The target is a peptidase A1 domain-containing protein from the mayfly Cloeon dipterum, and the sequence used here may represent just one domain of it.

Target sequence: MSHKFWPFWHSHKEMDRSRSTQDLVRCSPNNHNAPYVGGMFNKSSCYVHPGYVHRNIGTTSFGTGYFVQENNQPVYEHREYYFLVGGDVSFRPFMQVAENLRFKVGCTKQNRPIYIGTMAINGQELSGPVVDGTCFVNYNGAVYFDKYNYKILALNEG

The binder is a nanobody of 124 residues, numbered sequentially along its chain rather than by an antibody convention.

Starting nanobody: QVQLQESGGGLVQPGGSLRLSCAASGRGASINNMGWFRQAPGKGREFVASINTEIDYEDYTDSVKGRFTISRDNAKNTMYLQMNNLKPEDTATYYCARRPRGVLSNSESYYTHWGQGTQVTVSS

This is the structural model for those sequences.
């Protein structure tokens, strides 16, 4: 019987100490080369802005994180970011997921919930925030969005 | 093919106003994801303003915030740039441009269709 629980944020600094990456949430569970779900904390907004981080090939180190903050602004973070860890969760088509099962990272200033979603861009599943039914992703400094064909991070059922 | 045509440029005194228009034509010529750029003599083309109507998003470069307003008229398939309190440094050729659906980058490299430009000159 699996133990159901939500994931949590873990600082990049602690991951640099070569802790196991087996518990890190990836943007695509069936692709071992997929980037990891990341987060950037912005003190002015008081919530973690979702994004993603690639592991550097052949190392235990991680590269630049790519995030989307408020007002759809792309942001890069080289060192001060977080990984999403653990949880009995998966990315599923958002239309198949009841709202109470969606992992919530915070709310906008207008009290609208923020979730984590993934989009396929150039053959990669990449993560970013979901706000008002729209998923946003920072791909190489350009913000992409999708209203219809994205997956959302949600608690597994059963 | 999408075709874009700017109009409304001209000569204006500092503090004056102009409204630029960008009419889009051709099959599938939507104005849902558009921008304005400008190019002063001897300079590169720079971002001015952009609009995305699917998500009600507008963005402006810092030097024009509070003075310029991007908008559109769906019935006329036309985008506008209202320019108020014009300054000599706003003198440039202004271009409208269209970027692919689902992209919000303000980099000119993401804009796939361009008009030919309209001249705005702000001079005493």
């Amino acid at each position: 019987m699996s133990h159901k629980f939500w994931p949590f944020w873990h600082s990049h600094k602690e991951m640099d100490r070569s802790r196991s990456t087996q518990d890190l949430v990836r943007c695509s569970p069936n692709n071992h080369n997929a980037p990891y779900v990341g987060g950037m904390f912005n003190k002015s907004s008081c919530y973690v802005h979702p994004g993603y981080v690639h592991r550097n090939i052949g190392t235990t180190s991680f590269g630049t994180g790519y995030f989307v903050q408020e007002n759809n602004q792309p942001v890069y973070e080289h060192r001060e970011y977080y990984f999403l860890v653990g949880g009995d969760v998966s990315f599923r088509p958002f239309m198949q997921v009841a709202e109470n099962l969606r992992f919530k990272v915070g709310c906008t200033k207008q009290n609208r919930p923020i979730y984590i979603g993934t989009m396929a861009i150039n053959g990669q599943e990449l993560s970013g925030p979901v706000v008002d039914g729209t998923c946003f992703v920072n791909y190489n400094g350009a913000v992409y969005f999708d209203k219809y064909n994205y997956k959302i991070l949600a608690l597994n059922e059963g | 093919q999408v075709q874009l045509q700017e109009s409304g440029g001209g000569l204006v005194q500092p503090g004056g106003s102009l409204r630029l228009s960008c009419a889009a034509s051709g099959r599938g010529a939507s104005i849902n994801n558009m921008g304005w750029f400008r190019q002063a003599p001897g300079k590169g083309r720079e971002f001015v303003a952009s609009i995305n109507t699917e998500i009600d998003y507008e963005d402006y470069t810092d030097s024009v915030k509070g003075r310029f307003t991007i908008s559109r008229d769906n019935a006329k398939n036309t985008m506008y740039l209202q320019m108020n309190n014009l300054k000599p440094e706003d003198t440039a050729t202004y271009y409208c441009a269209r970027r692919p659906r689902g992209v919000l980058s303000n980099s000119e490299s993401y804009y796939t269709h361009w008009g030919q430009g309209t001249q705005v000159t702000v001079s005493s």

The site is made mostly of strand residues: N72, Q73, T134, F136 and the run from A142 to F145, with N71 and K147 in neighboring loops. It offers both aromatic surface and polar amide side chains. All structures and outcomes described here are predicted by computation, and none is measured in the lab.

The nanobody starts out using two loops. In CDR2, N52, E54 and I55 gather around the target's F145, while Y57 reaches the target's N72 and Q73. In CDR3, G102 and L104 form backbone hydrogen bonds with the target's F145 and V143, and V103, S105 and Y110 rest against that same strand. Each variant is built on the current lead, the best design so far, and compared with it. Mutations always refer to the nanobody.

## I55L

Swapping I55 for leucine in CDR2 leaves predicted affinity about where it is. Isoleucine lies against the target's F136 and F145, and leucine does the same. The two are equally large and hydrophobic, differing in where they branch, and this aromatic surface seems to accept either shape. The starting design remains the current lead.

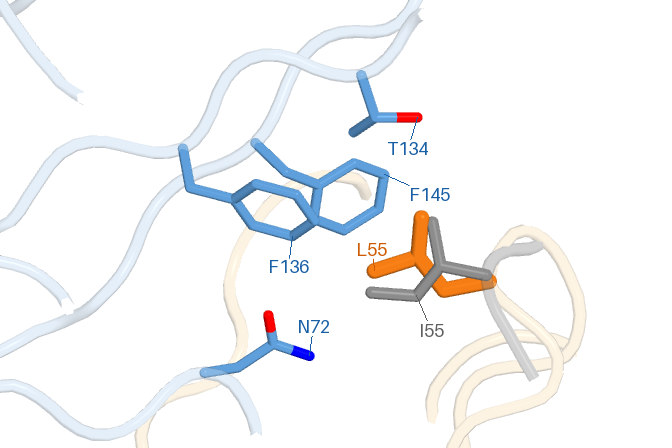
I55L beside target residues N72, T134, F136 and F145, with the old side chain in gray, the new one in orange and the target's residues in blue. Each close-up shows one of several predicted models, with close polar atoms joined by dashes; the text goes by what most predictions agree on, which may be fewer bonds.

## N32D

With N32D in CDR1, computed binding is essentially unchanged. Neither asparagine nor aspartate keeps up a contact with the target, so the added negative charge probably has little to act on. The mutation is not carried forward.

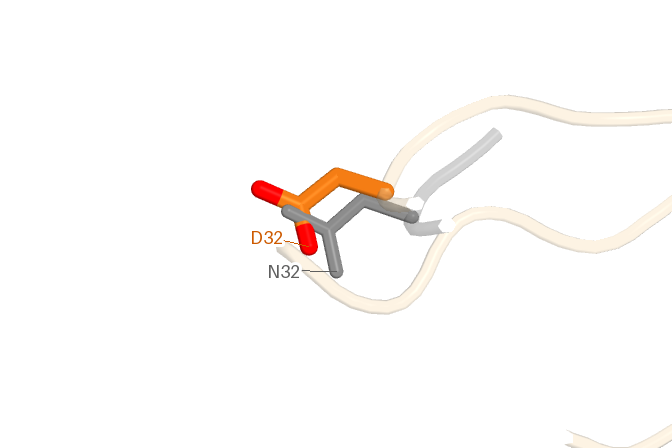
N32D, with no target residue near enough to be drawn.

## I55T and Y57N

This variant combines I55T and Y57N in CDR2, and the modelled interface improves. Threonine, smaller than isoleucine but branched in the same way, still sits against the target's F136 and F145. At position 57, tyrosine leans on the target's N72 and hydrogen-bonds to Q73. Asparagine keeps touching N72 and now hydrogen-bonds to it, as well as to the side chain and backbone of the target's N71. Meanwhile, the nanobody's D59 picks up a hydrogen bond to Q73.

An amide can both donate and accept hydrogen bonds, which plausibly suits this amide-rich patch. The mutations arrive together, however, so neither can claim the gain alone. Both enter the current lead.

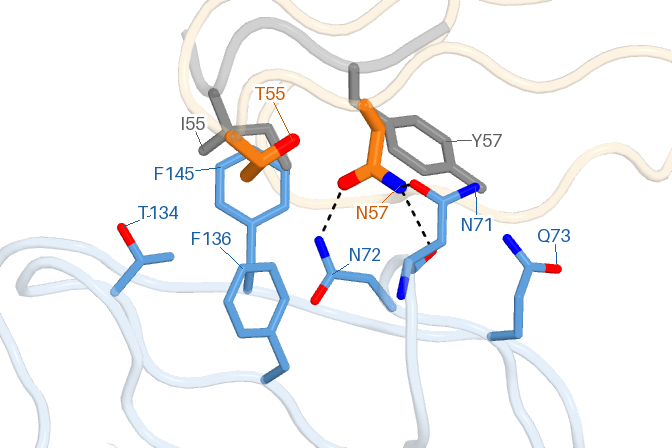
I55T and Y57N with target residues N71, N72, Q73, T134, F136 and F145.

## Y110N

Predicted affinity falls sharply when Y110 in CDR3 becomes asparagine. The tyrosine rests on the target's A142, and without it the calculation cannot place the nanobody reliably. A short polar side chain is probably a poor substitute for a broad ring covering alanine's methyl group. Y110 stays.

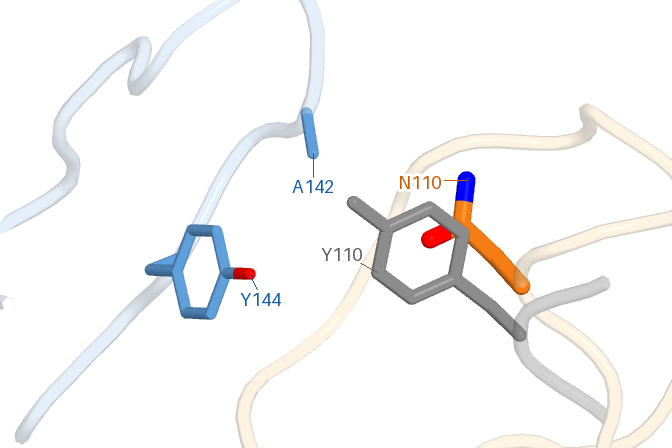
Y110N near target residues A142 and Y144.

## D59G

D59G, in CDR2, is strongly disfavored by the calculation. In the current lead, the aspartate hydrogen-bonds to the target's N71 and Q73, whereas the glycine variant has no dependable binding pose. Glycine removes a carboxylate well suited to accepting bonds from amides and also makes the backbone more flexible. Either could contribute, and the lead keeps D59.

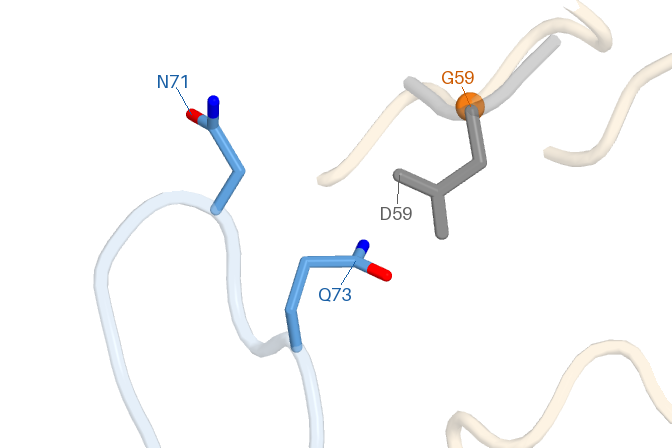
D59G alongside target residues N71 and Q73.

## N52K and G102M

Pairing N52K in CDR2 with G102M in CDR3 sends computed binding far down. Both original residues meet the target's F145, N52 by resting against it and G102 through a hydrogen bond between backbones. No convincing complex emerges for the variant. Long side chains may crowd this closely fitted spot, though the result cannot say which is responsible. Both mutations are dropped.

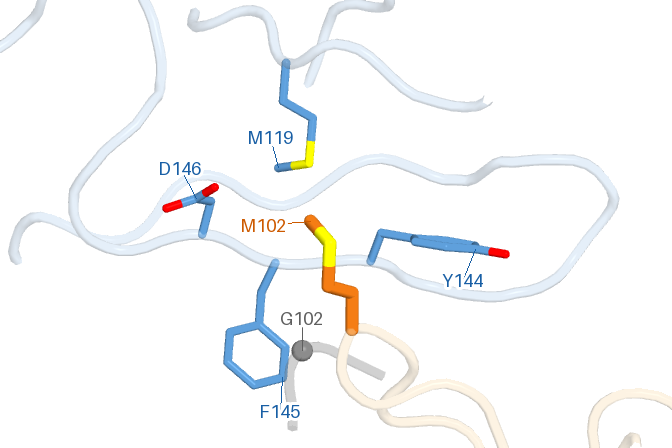
G102M with target residues M119, Y144, F145 and D146.

## R101W and G102L

When CDR3 receives R101W and G102L together, the modelled interface deteriorates severely. In the lead, R101 only grazes the target's Y148, and G102 bonds to the backbone of F145. The variant's placement is too uncertain to yield contacts. Adjacent bulky groups could keep the loop from approaching the strand, but their effects cannot be separated here. The lead is unchanged.

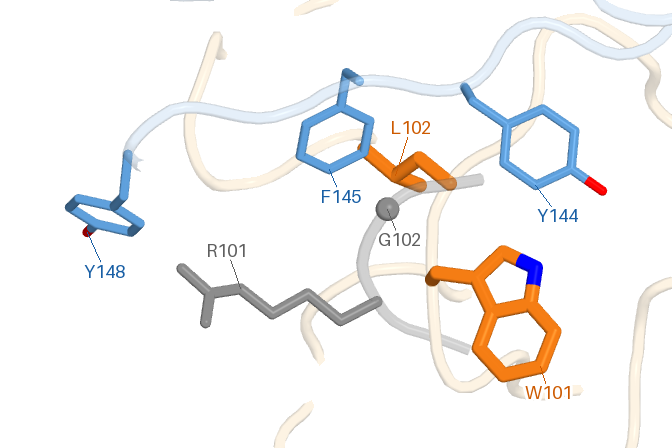
R101W and G102L, laid onto the earlier design's pose, with target residues Y144, F145 and Y148.

## R101K

R101K keeps the positive charge at this CDR3 position, and predicted affinity drops steeply. The calculation no longer settles on a pose. Arginine's faint contact with the target's Y148 does not explain so large an effect. Its flat guanidinium group may support the loop in a way that lysine cannot, but that is conjecture. R101 is retained.

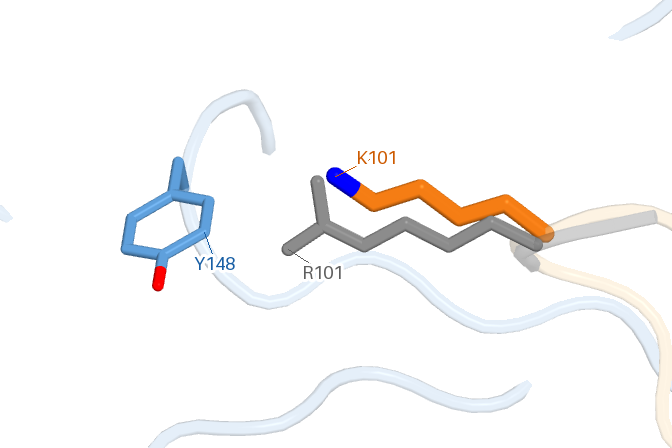
R101K next to target residue Y148.

## Y110L

Computed binding goes down with Y110L in CDR3. Where tyrosine sits firmly on the target's A142, leucine merely brushes A142 and Y144. The nanobody's S105 gains a hydrogen bond to the backbone of the target's V143, which is not enough to compensate.

The loss is milder than with asparagine. That order suggests that hydrophobic character helps here and that the reach or flat shape of the ring adds something more. The lead keeps its tyrosine.

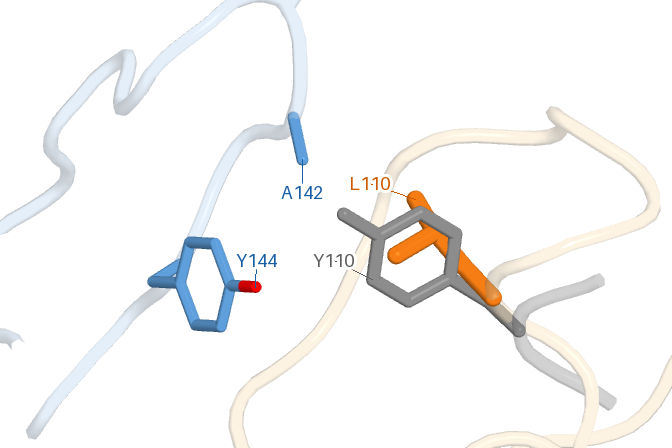
Y110L near target residues A142 and Y144.

## R101F and L104Y

The calculation heavily disfavors the CDR3 combination of R101F and L104Y. Unlike R101, which just skims the target's Y148, L104 is central to the interface. Its side chain nestles among the target's N72, F136, V143 and F145, and its backbone bonds to that of V143.

The variant has no trustworthy pose. Tyrosine may be too large for leucine's place, but replacing R101 has already proved costly on its own, so L104Y cannot be singled out. Neither mutation is kept.

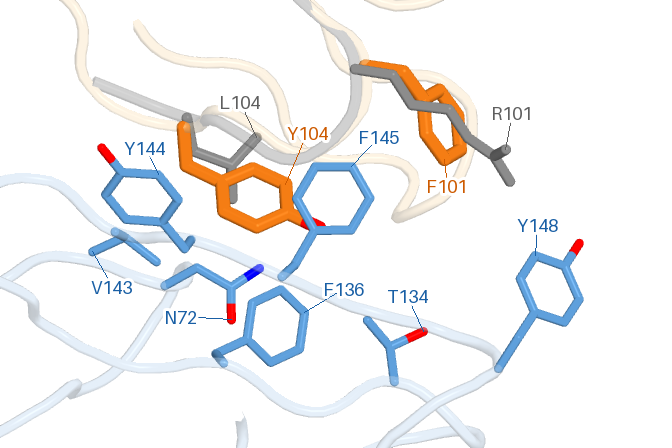
L104Y and R101F, laid onto the earlier design's pose, with target residues N72, T134, F136, V143, Y144, F145 and Y148.

## V103R

Changing V103 in CDR3 to arginine makes predicted affinity plunge. Valine lies against the target's Y144, between the nanobody residues that bond to the strand's backbone. With arginine, the calculation finds no well-defined way to dock. Valine's compact, branched side chain favors an extended backbone, and a long charged one probably serves both that shape and the contact less well. V103 remains.

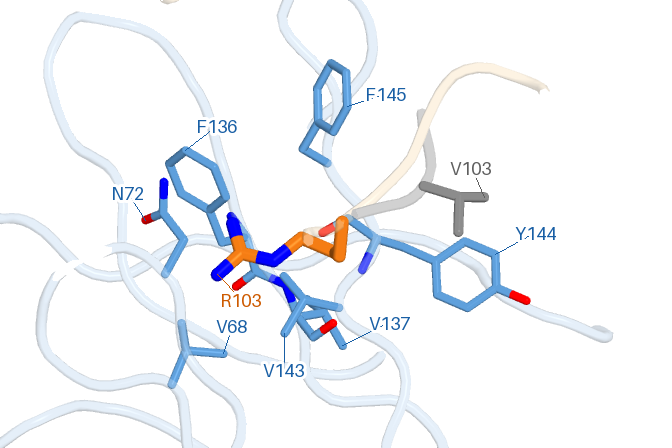
V103R, laid onto the earlier design's pose, with target residues V68, N72, F136, V137, V143, Y144 and F145.

## N52W and N57H

With N52W and N57H together in CDR2, the modelled interface deteriorates badly. In the lead, N52 touches the target's F145 and N57 hydrogen-bonds to N71 and N72. The variant cannot be positioned with any certainty. Tryptophan needs much more room, and histidine presents its donors and acceptors differently from an amide, so either could be the cause. Both asparagines stay.

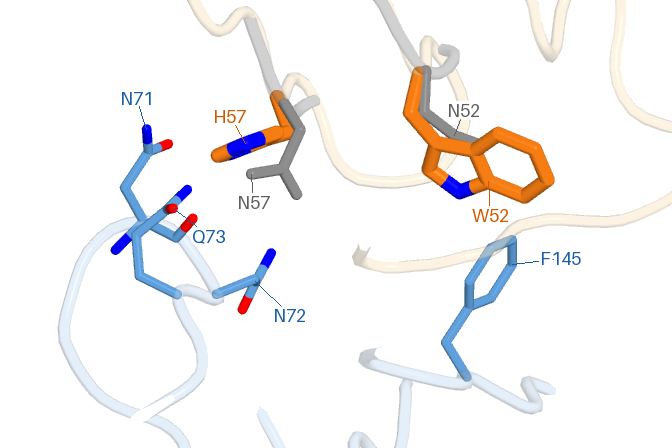
N57H and N52W, laid onto the earlier design's pose, with target residues N71, N72, Q73 and F145.

## T55P and G102H

Next come T55P in CDR2 and G102H in CDR3, and computed binding goes down by a wide margin. The lead's T55 contacts the target's F136 and F145, while G102 bonds to the F145 backbone. The variant gives no credible pose to compare. Proline restricts the backbone and histidine adds a ring where there was no side chain, so both loops may be disturbed. The pair is discarded.

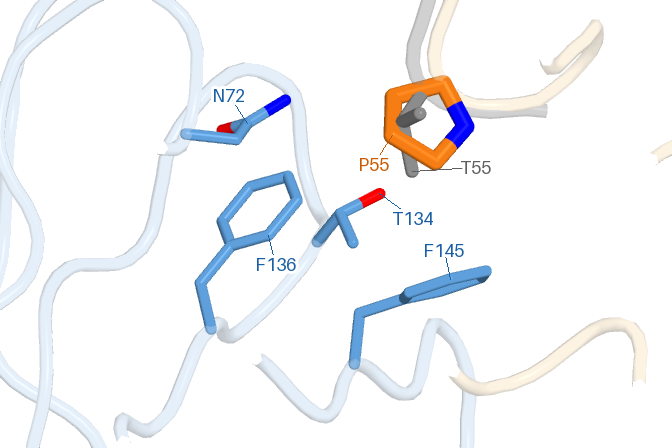
T55P with target residues N72, T134, F136 and F145.

## E54R

E54R reverses a charge in CDR2 and is strongly disfavored by the calculation. Glutamate lies against the target's F145 and shares a hydrogen bond with K147 that involves the backbone. With arginine, the binding pose becomes uncertain. Repulsion from the positive K147 is a reasonable explanation, although the lead shows no salt bridge there. E54 is kept.

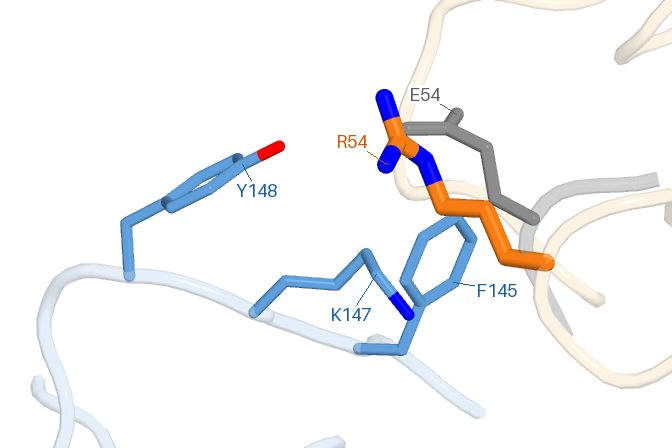
E54R, laid onto the earlier design's pose, with target residues F145, K147 and Y148.

## G102A

Adding a single methyl group to CDR3 through G102A makes predicted affinity fall. The backbone hydrogen bond with the target's F145 survives, so the contacts do not account for the loss. The position may need glycine's small size or its access to unusual backbone angles. That would also fit the larger losses with methionine, leucine and histidine, though each of those came with another mutation. Glycine stays in the lead.

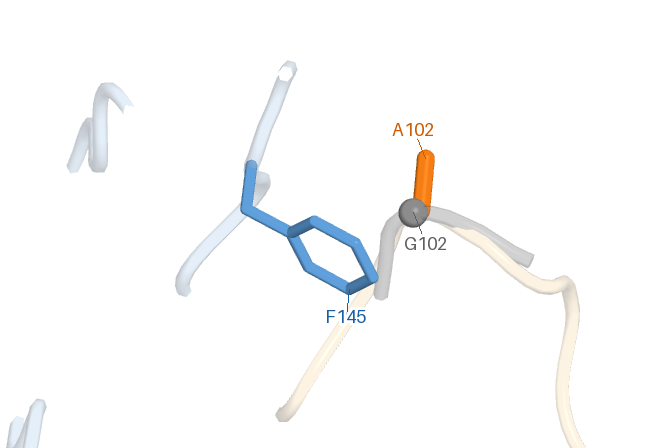
G102A beside target residue F145.

## P100L

P100L, also in CDR3, is favored by the calculation. Neither proline nor leucine makes a lasting contact with the target, so any benefit is probably indirect. Removing proline's ring frees the backbone just ahead of the stretch that meets the target's strand, which might let the loop settle more comfortably. L100 joins the current lead.

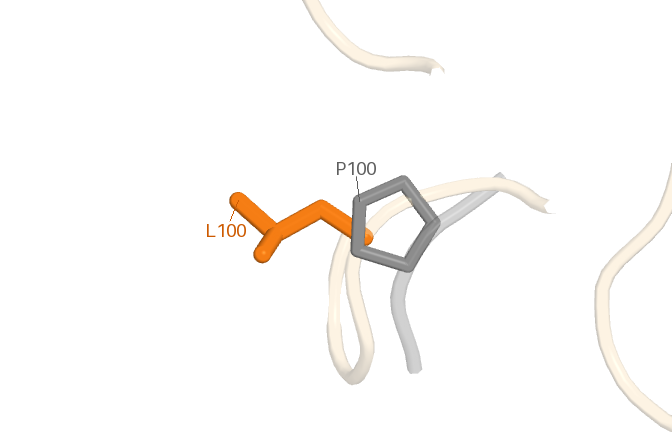
P100L, with no target residue within drawing distance.

## N57Y

N57Y restores the original tyrosine in CDR2, and computed binding goes down sharply. Tyrosine still leans on the target's N72, but asparagine's hydrogen bonds to N72 and the N71 backbone disappear. The bond that tyrosine made to Q73 in the starting design does not return.

This isolates position 57 and supports the idea that a compact amide suits the patch. The comparison is made with T55 and L100 present, so it does not reveal what I55T contributes. N57 is retained.

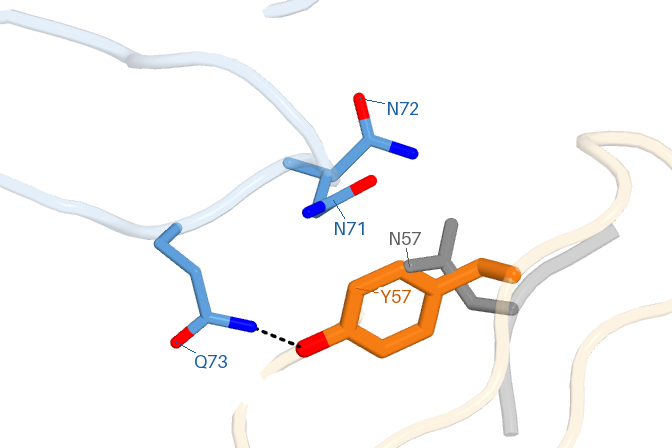
N57Y with target residues N71, N72 and Q73.

## N106R

Predicted affinity rises when N106 in CDR3 becomes arginine. Asparagine has no steady partner on the target, while the longer arginine just reaches Q73. Elsewhere, the nanobody's N57 stops resting against the target's N72 but keeps its hydrogen bonds. Extra reach toward the polar patch may help, although such a light touch hardly explains the gain. R106 is carried forward.

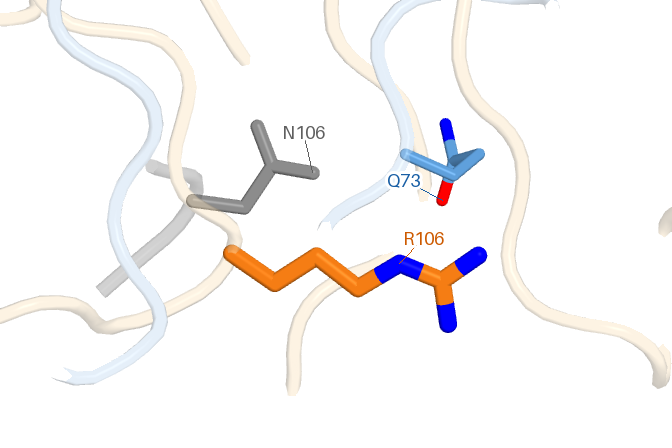
N106R near target residue Q73.

## The resulting design

The best design overall carries I55T, Y57N, P100L and N106R. Its predicted binding is far better than that of the starting nanobody, and its interface is modelled with confidence.

Final nanobody: QVQLQESGGGLVQPGGSLRLSCAASGRGASINNMGWFRQAPGKGREFVASINTETDNEDYTDSVKGRFTISRDNAKNTMYLQMNNLKPEDTATYYCARRLRGVLSRSESYYTHWGQGTQVTVSS

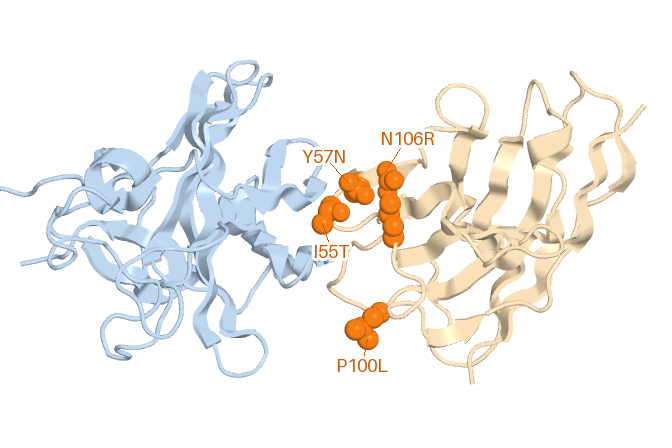
The whole final complex, with the target in pale blue, the nanobody in pale orange and the side chains that differ from the start as orange spheres.

## What this target wants

The predictions favor a CDR3 that lies closely along the target's A142 to F145 strand, with backbone hydrogen bonds from the nanobody's G102 and L104. In the binder, they prefer glycine at 102, compact valine at 103 and a ring at 110, where tyrosine joins S105 against the target's A142. Leucine at 104 fills the space among the target's N72, F136, V143 and F145, although it is never varied alone.

In CDR2, N52, E54 and T55 surround the target's F145, and position 55 accommodates several modestly sized side chains. The target's N71, N72 and Q73 appear to want hydrogen-bonding partners, above all asparagine at the binder's position 57. Aspartate at 59 is also preferred to glycine, even though its bonds are not among the final design's steady contacts.

Positions with little or no direct contact matter too: the calculation favors leucine at 100 and arginine at 101 and 106. It argues against a side chain at 102, arginine at 54 or 103, a smaller residue at 110 and tyrosine in place of N57.